The target is the putative N-acetyltransferase YsnE.

Target sequence: MYILQDELTDGRIDQLITAHLEEMKEHSPPESIHALPLTDLKKQDVTVWSVRDGEELLGCGALKELSSEHGEIKSMRTAALHMRKGVARYMLNHLLQEAKRRGYTRVSLETGAMAFFEPARKLYESAGFHYCPPFGTYQEDPNSLFMTKEL

Starting binder sequence: SEEEIAEALYNVVLDGVKENKTLEEIMDLYYDAAEELDYEFDEDEPDFFYDILLDIMKEFDDEPEIVENVASFLKEFSRYQ

A model of the two together, with the target as the first chain:
């Protein structure tokens, strides 16, 4: 496995996020699905990386600059065919090293609060994240938990 | 078998969608079904759930209400990633 910064030019990340919606035959995808955050990933304050093995895309993750000292992890995805291979942990470690390289002193994220997301929250805890109040423009939400790590 | 577990979890999500349950209710039902099947989650399970939603939307692409509801769920669910 290796990680590359992704320029979002070959459609592979698009497919990972929207996964075969272009194959719908009878109806166009709803307008709300077209608002999935691919456009946000192309913004200047967001950097995207992919996890690859040869030409195979295994997953992705992104780092958004909130300030010169604070980053947000976003868009963590593992391709379903490559589950249980440590892709998420590999990407997380890369994003933390990149945050250190940029001189950030803090990295934060939003995750799900339901029991369903407990293994993902434990992944972040194992990497030194702890729970925090909402950051940036986020507000309290019963379905969300917020986590942060000092670098 | 892995195929039987995957089919059972797919059907739990599909039934919840057809019954007009909320995303939170469906995730709870999914979690409960996984426990009954002795199926253990890891950090990648949210991505598998997301793919189930995409598969439902494609399978039921002639039912606009299902498509719109599932698309709304996909948008909401992507926040947690």
């Amino acid at each position: 496995m290796y990680i590359l910064q992704d320029e979002l030019t070959d459609g592979r990340i698009d497919q990972l996020i929207t996964a075969h919606l272009e194959e719908m035959k009878e109806h166009s995808p709803p307008e709300s699905i077209h608002a999935l955050p691919l456009t946000d990933l192309k913004k200047q304050d967001v950097t995207v990386w992919s996890v690859r093995d040869g030409e195979e895309l295994l997953g992705c993750g992104a780092l958004k600059e909130l300030s010169s000292e604070h980053g947000e992890i976003k868009s963590m995805r593992t391709a379903a065919l490559h589950m249980r291979k440590g892709v998420a942990r590999y990407m997380l470690n890369h994003l933390l090293q990149e945050a250190k390289r940029r001189g950030y002193t803090r990295v934060s994220l939003e995750t799900g609060a339901m029991a369903f997301f407990e293994p993902a929250r434990k992944l972040y805890e194992s990497a030194g994240f702890h729970y925090c109040p909402p950051f940036g423009t986020y507000q309290e939400d019963p379905n969300s938990l917020f986590m942060t790590k000092e670098l | 078998s892995e195929e039987e577990i995957a089919e059972a979890l797919y059907n739990v999500v599909l039934d919840g969608v057809k019954e007009n349950k909320t995303l939170e209710e469906i995730m709870d039902l999914y979690y409960d079904a996984a426990e009954e099947l002795d199926y253990e989650f890891d950090e990648d399970e949210p991505d598998f759930f997301y793919d189930i939603l995409l598969d439902i939307m494609k399978e039921f692409d002639d039912e606009p209400e299902i498509v719109e509801n599932v698309a709304s769920f996909l948008k909401e669910f992507s926040r947690y990633q």

Every structure and binding outcome here is a computed prediction, and none has been measured.

Problem: Following D47N+L54K, how does predicted binding compare with that of the starting design?

Solution: It is far weaker, and no reliable pose emerges. Both edits lie in binder helix 3, where Asp47 forms a salt bridge with target Arg77 and Leu54 rests on target Thr18, Ala19 and Leu21. Removing one charge or putting another on a largely nonpolar patch could each be responsible. The starting design remains the working design.

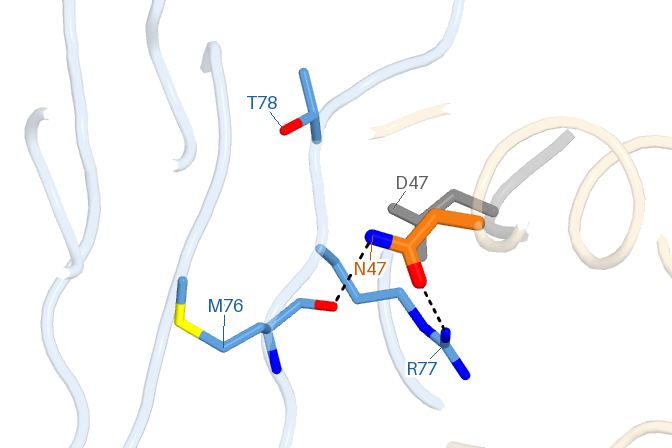
D47N near target Met76, Arg77 and Thr78, with the old side chain gray, the new one orange and target residues blue. Here and below, any dashes link polar atoms that lie close in one sampled model; the discussion ignores those that don't recur across predictions.

Problem: Is Y39M+V67E+S72G predicted to bind less well than the working design?

Solution: Yes, so it is dropped. The binder's loop residue Tyr39 hydrogen-bonds to target Arg84, which methionine only grazes. In binder helix 4, glutamate gives up Val67's nonpolar contact with target Met24 and Pro30, while Gly72 merely brushes target His34 and may loosen the helix.

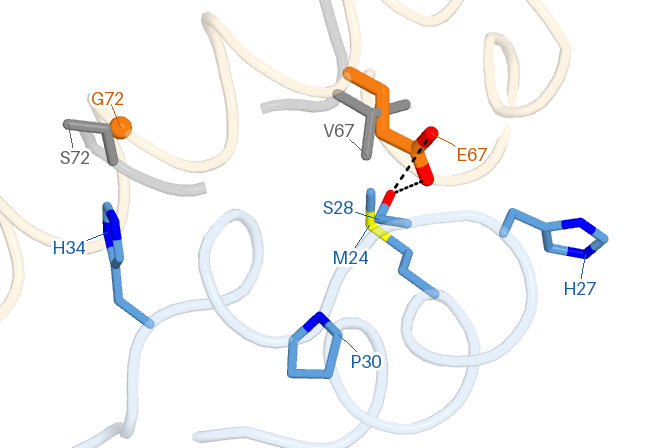
V67E+S72G with target Met24, His27, Pro30 and His34.

Problem: What is the predicted binding verdict on F77Y+Q81R?

Solution: Strongly unfavorable, with no dependable pose, so neither edit stays. Phe77 in binder helix 4 sits against target Phe116 and Phe117, where an added hydroxyl may be unwelcome. The binder's terminal Gln81 pairs its backbone with target Ser75, and arginine there might be repelled by target Arg77.

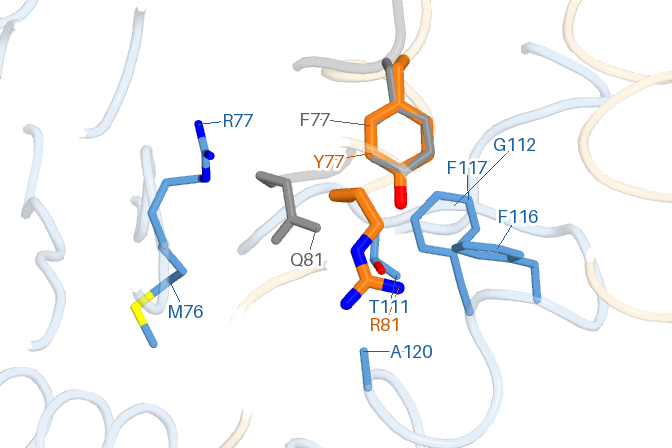
F77Y+Q81R overlaid on the earlier design's pose, with target Arg77, Phe116 and Phe117.

Problem: In what direction, if any, would D47W+F49M+P64Q move predicted binding?

Solution: Sharply downward, and the variant is discarded. The binder adopts a different pose, with Trp47 on target Phe117 instead of aspartate's grip on target Arg77 and Thr78. In the same helix, Met49 loses phenylalanine's contact with target Phe116. In binder helix 4, Gln64 loses proline's faint touch on target His27. Tryptophan's bulk may not fit the original arrangement.

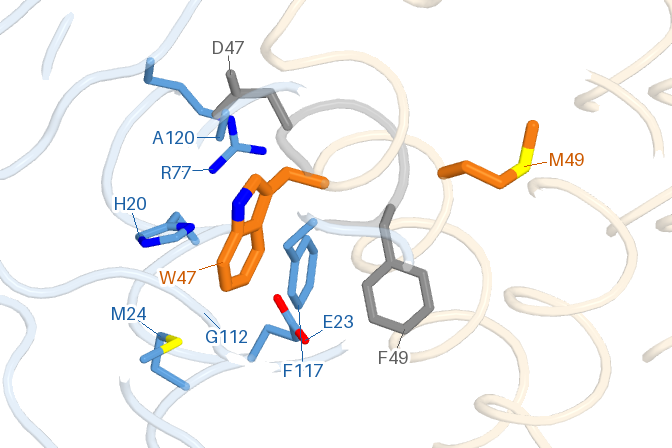
D47W+F49M with target Arg77 and Phe117.

Problem: What is the expected binding consequence of D44K+E45V+A71N?

Solution: A steep decline, without a trustworthy pose, so the working design stands. In binder helix 3, Asp44 hydrogen-bonds to target Thr78 and the Arg84 backbone, while Glu45 pairs with Arg84's charge. Replacing both acids and adding a positive charge probably suits this basic patch poorly. Asparagine also replaces binder Ala71, which rests on target Pro30 and Ile33.

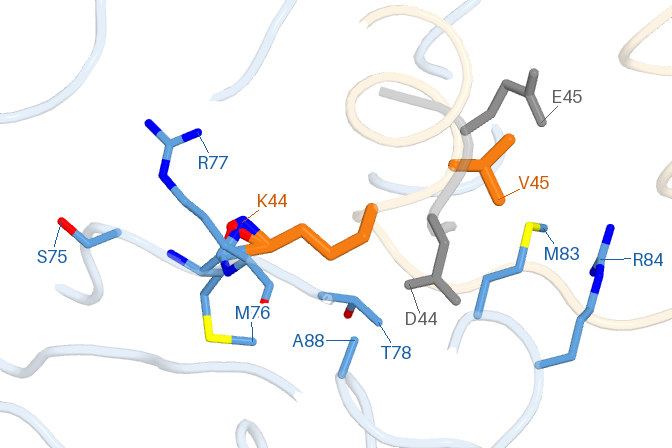
D44K+E45V with target Thr78, Met83 and Arg84.

Problem: After E35K+L54V+Q81M, how does modelled binding compare with the working design's?

Solution: It is stronger, and all three edits enter the working design. Binder Met81 pairs its backbone with target Met76 instead of Ser75 and lies against target Arg77, plausibly a good place for a flexible, uncharged chain. Binder Val54 keeps only target Ala19 of leucine's partners. Position 35 in binder helix 2 has no lasting contact either way. No single edit can take the credit.

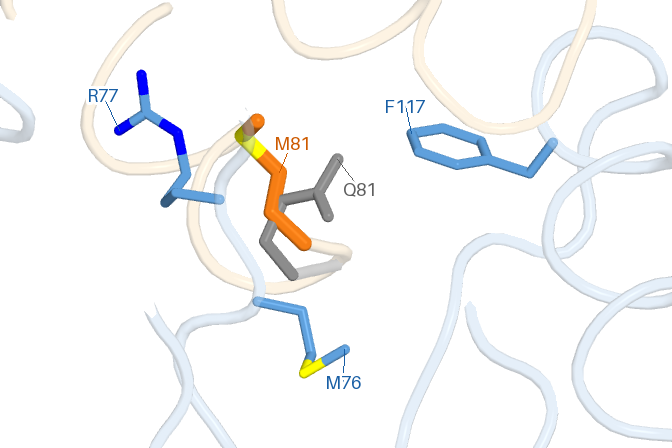
Q81M with target Met76, Arg77 and Phe117.

Problem: Does Y39D+A71K weaken predicted binding?

Solution: Yes, and it is set aside. Binder Asp39 fails to replace tyrosine's hydrogen bond to target Arg84. Binder Lys71 reaches target Met24 and Ser28, where alanine touched Ser32, while the binder's helix 3 loses contacts with target Ala19 and Leu21. These losses may outweigh the new packing.

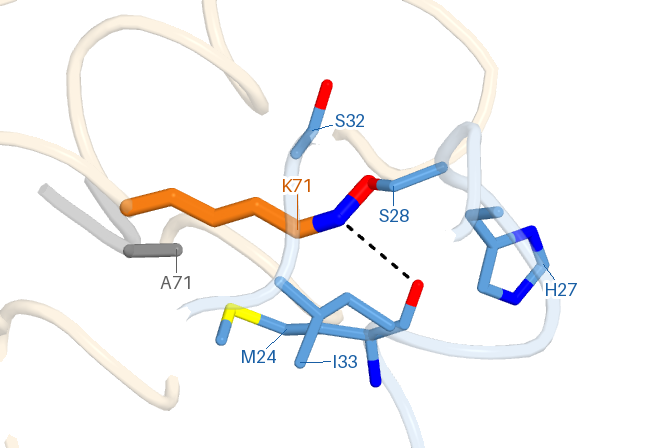
A71K with target Met24, Ser28 and Ser32.

Problem: What is the computed binding verdict on E40H+L74V?

Solution: No real change, so the working design stays. The binder's loop position 40 hydrogen-bonds to target Arg84 through its backbone, which histidine does as well as glutamate. In binder helix 4, Val74 touches target Ile33, which leucine no longer reliably reaches, without evident benefit.

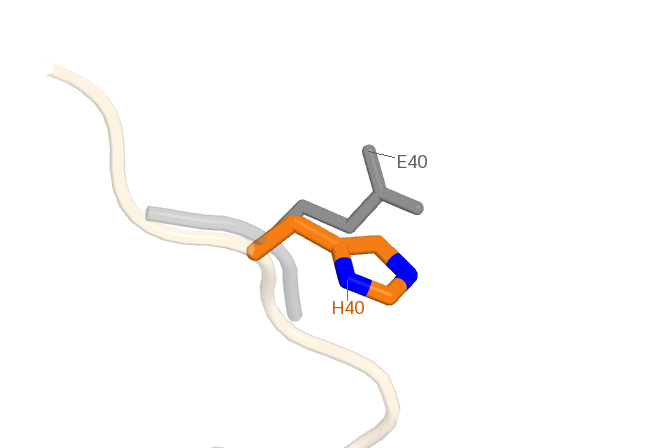
E40H, with no target residue near enough to be drawn.

Problem: Which way, if at all, would D61Q+V67P move predicted binding?

Solution: Far downward, with no credible pose, and the pair is rejected. The binder's loop residue Asp61 lies against target Met24 and Glu26, and its Val67 against target Pro30. Proline lacks a backbone hydrogen-bond donor and may distort helix 4, though the glutamine could also contribute.

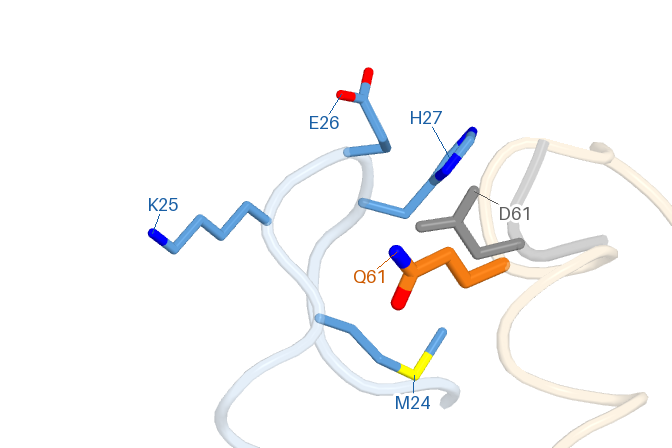
D61Q overlaid on the earlier design's pose, with target Met24, Lys25, Glu26 and His27.

Problem: What is the predicted binding consequence of F41L+D47S?

Solution: Improvement, and both edits join the working design. Binder Ser47 keeps the hydrogen bond to target Thr78's backbone but gives up the Arg77 salt bridge, so losing that bridge alone seems a poor explanation for rounds 1 and 4. In the binder's loop, Leu41 only skims target Phe116, where phenylalanine packed. Meanwhile binder Glu45 gains contact with Phe116, and binder Tyr39 packs against target Arg84, perhaps because smaller neighbors let them settle.

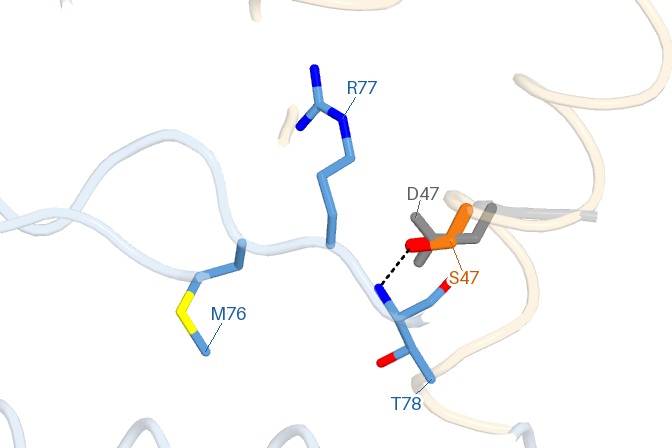
D47S with target Met76, Arg77 and Thr78.

Problem: Following E43L+F48W, how does expected binding compare with the working design's?

Solution: It is much weaker, so neither edit is kept. In the binder's loop, Leu43 adds target Ala88, Ala120 and Tyr124 to glutamate's contact with Leu123. In binder helix 3, Trp48 retains target Met83 and adds Arg84. The binder's contacts with target Ile17, Ala19 and Leu21 disappear, however, suggesting that extra packing in one place unseats another.

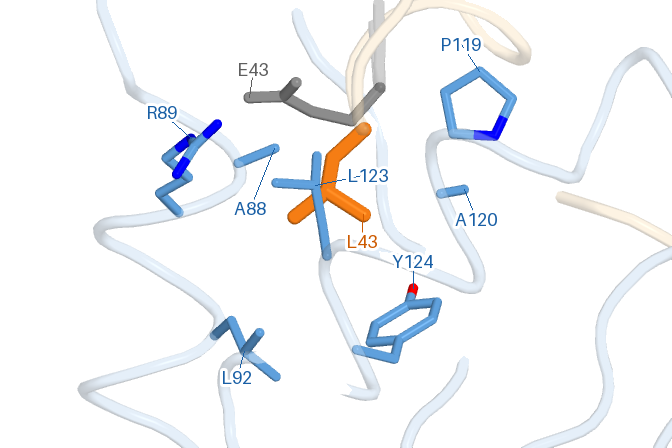
E43L with target Ala88, Ala120, Leu123 and Tyr124.

Problem: Is E43D+F77D expected to bind less well than the working design?

Solution: Yes, far less well, and it is dropped. Binder Asp43 still touches target Leu123, but binder Asp77 abandons target Phe116 and Phe117 for a salt bridge with target Arg77. The pose shifts, breaking the binder's Asp42 salt bridge to target Arg84 and its Asp44 hydrogen bond to target Thr78. As round 3 also suggests, position 77 may need a nonpolar ring.

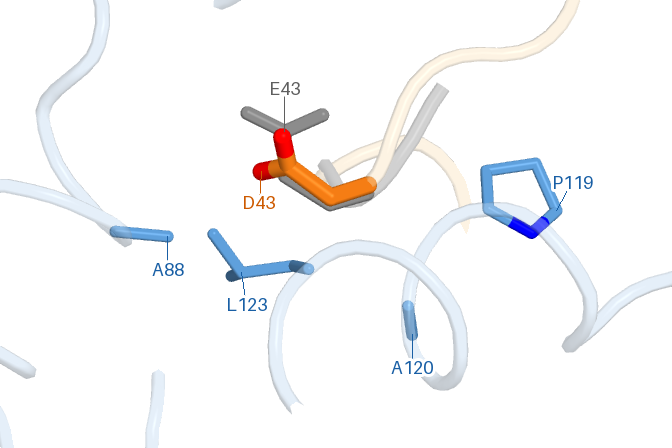
E43D with target Ala88, Pro119, Ala120 and Leu123.

Problem: What is the modelled binding verdict on E24N+Y50E?

Solution: Favorable, and this becomes the working design. In binder helix 3, Glu50 trades tyrosine's packing and hydrogen bond with target Ile17 for a salt bridge to target Arg77. That supplies the acidic partner lost in round 10, a plausible source of the gain. In binder helix 2, Asn24 preserves glutamate's hydrogen bond to target Asn143, and its share is unknown.

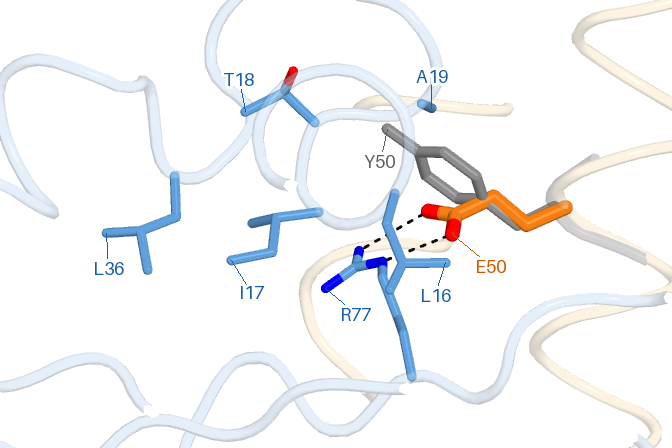
Y50E with target Ile17, Ala19 and Arg77.

Problem: In what direction, if any, would Y39D+E63D+A71K move computed binding?

Solution: Downward, so the edits are left behind. Binder Asp39 again loses tyrosine's hold on target Arg84, and binder Asp42 stops packing there too. Binder Lys71 rests on target Met24, which alanine only brushes. The binder's loop position 63 has no lasting contact with either acid. The weakened grip on Arg84 is a likely cause.

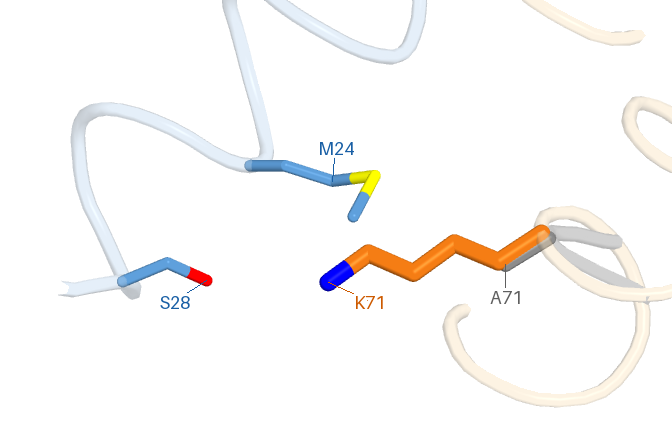
A71K with target Met24 and Ser28.

Problem: What is the expected binding consequence of D51Y+A71K?

Solution: Essentially none, and the working design is unchanged. In binder helix 3, Tyr51 packs against target Ala80, which aspartate only grazes, and binder Lys71 again meets target Met24. Lysine is tolerated here, which points toward Y39D as the trouble in rounds 7 and 14.

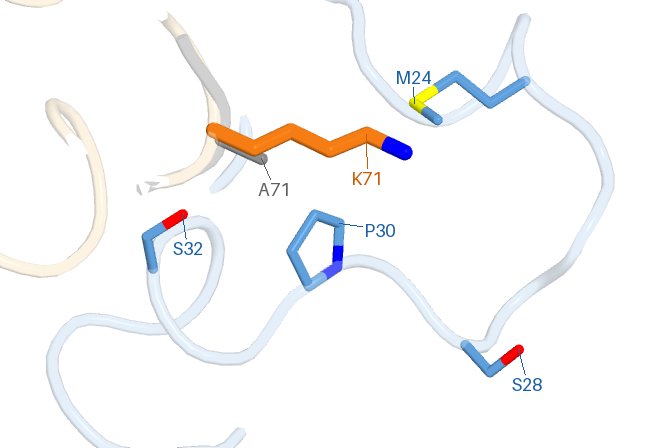
A71K with target Met24, Ser28, Pro30 and Ser32.

Problem: After Y39D+E45S, how does predicted binding compare with the working design's?

Solution: It is comparable, and the pair is not adopted. This time binder Asp39 forms a salt bridge with target Arg84, while binder Ser45 gives up glutamate's bridge to that residue and most of its contact with target Phe116. One acid seems to stand in for the other, so Y39D's cost appears to depend on its neighbors.

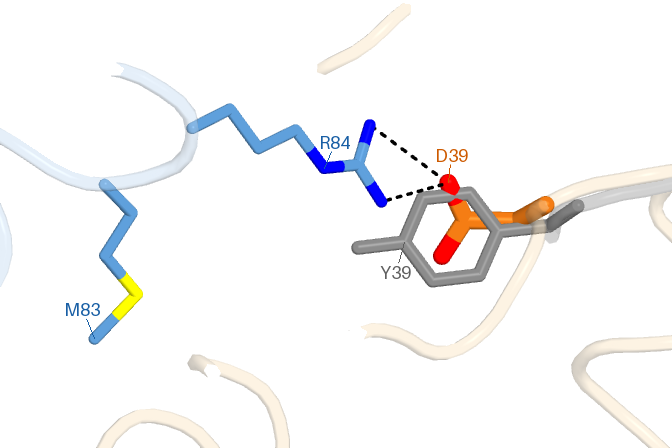
Y39D with target Met83 and Arg84.

Problem: Does D51E+A71I lower modelled binding?

Solution: No, it stays about level, and the working design stands. The longer binder Glu51 packs on target Ala80 and hydrogen-bonds to its backbone, while binder Ile71 makes a nonpolar contact with target Met24. As in round 15, closer contact at these positions brings no evident gain.

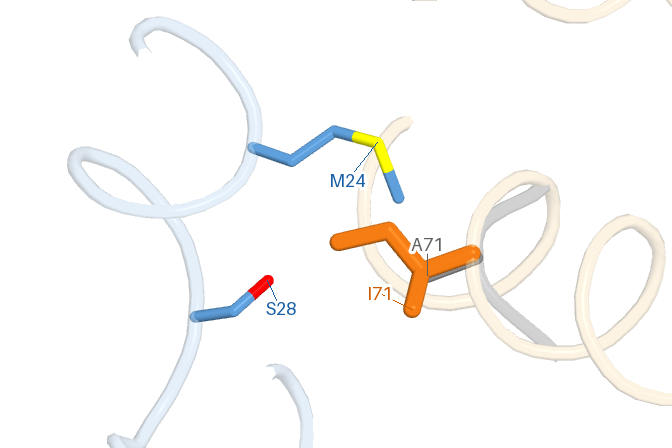
A71I with target Met24 and Ser28.

Problem: What is the predicted binding verdict on P46L+V67A?

Solution: Unfavorable, and both edits are dropped. In binder helix 3, Leu46 touches target Phe116 and Phe117 just as proline does. Binder Ala67 meets target His27, where valine skimmed Ser28. Target Arg84 loses its hydrogen bond from binder Tyr39 and its salt bridge from binder Asp42, perhaps because proline's rigidity helps position the preceding loop.

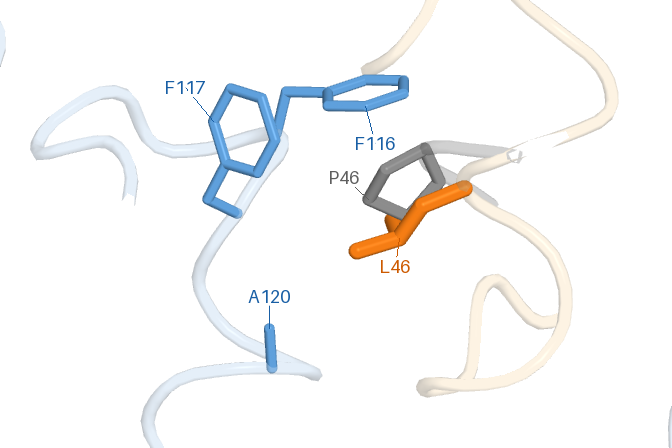
P46L with target Phe116, Phe117 and Ala120.

The best design carries E24N+E35K+F41L+D47S+Y50E+L54V+Q81M, from rounds 6, 10 and 13. It is predicted to bind far better than the starting design, with a confidently modelled interface.

Final binder sequence: SEEEIAEALYNVVLDGVKENKTLNEIMDLYYDAAKELDYELDEDEPSFFEDILVDIMKEFDDEPEIVENVASFLKEFSRYM

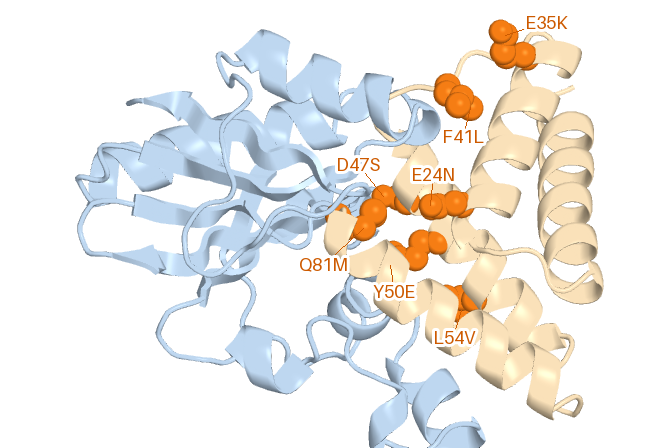
The final complex, with the target pale blue, the binder pale orange and side chains that differ from the start as orange spheres.

The predictions favor nonpolar cover for target Met114, Phe116 and Phe117, supplied by binder Met27, Tyr30, Pro46, Phe49, Phe77 and Tyr80. They favor acids and hydrogen-bonding groups around the target's arginines: binder Tyr39, Asp42, Asp44 and Glu45 at Arg84, and binder Glu50 at Arg77. A small polar residue at binder position 47 suits target Thr78, and uncharged chains suit binder positions 54 and 81. Binder Arg79, never edited, pairs with target Glu110 and Asp141.

Because every round combines edits, the warnings are inferences. The predictions argue against polar replacements for binder Phe77, positive charges near the target's arginines, extra bulk at binder positions 47 and 48, changes to binder Glu43 or Val67, and removing a partner of target Arg84 without supplying another.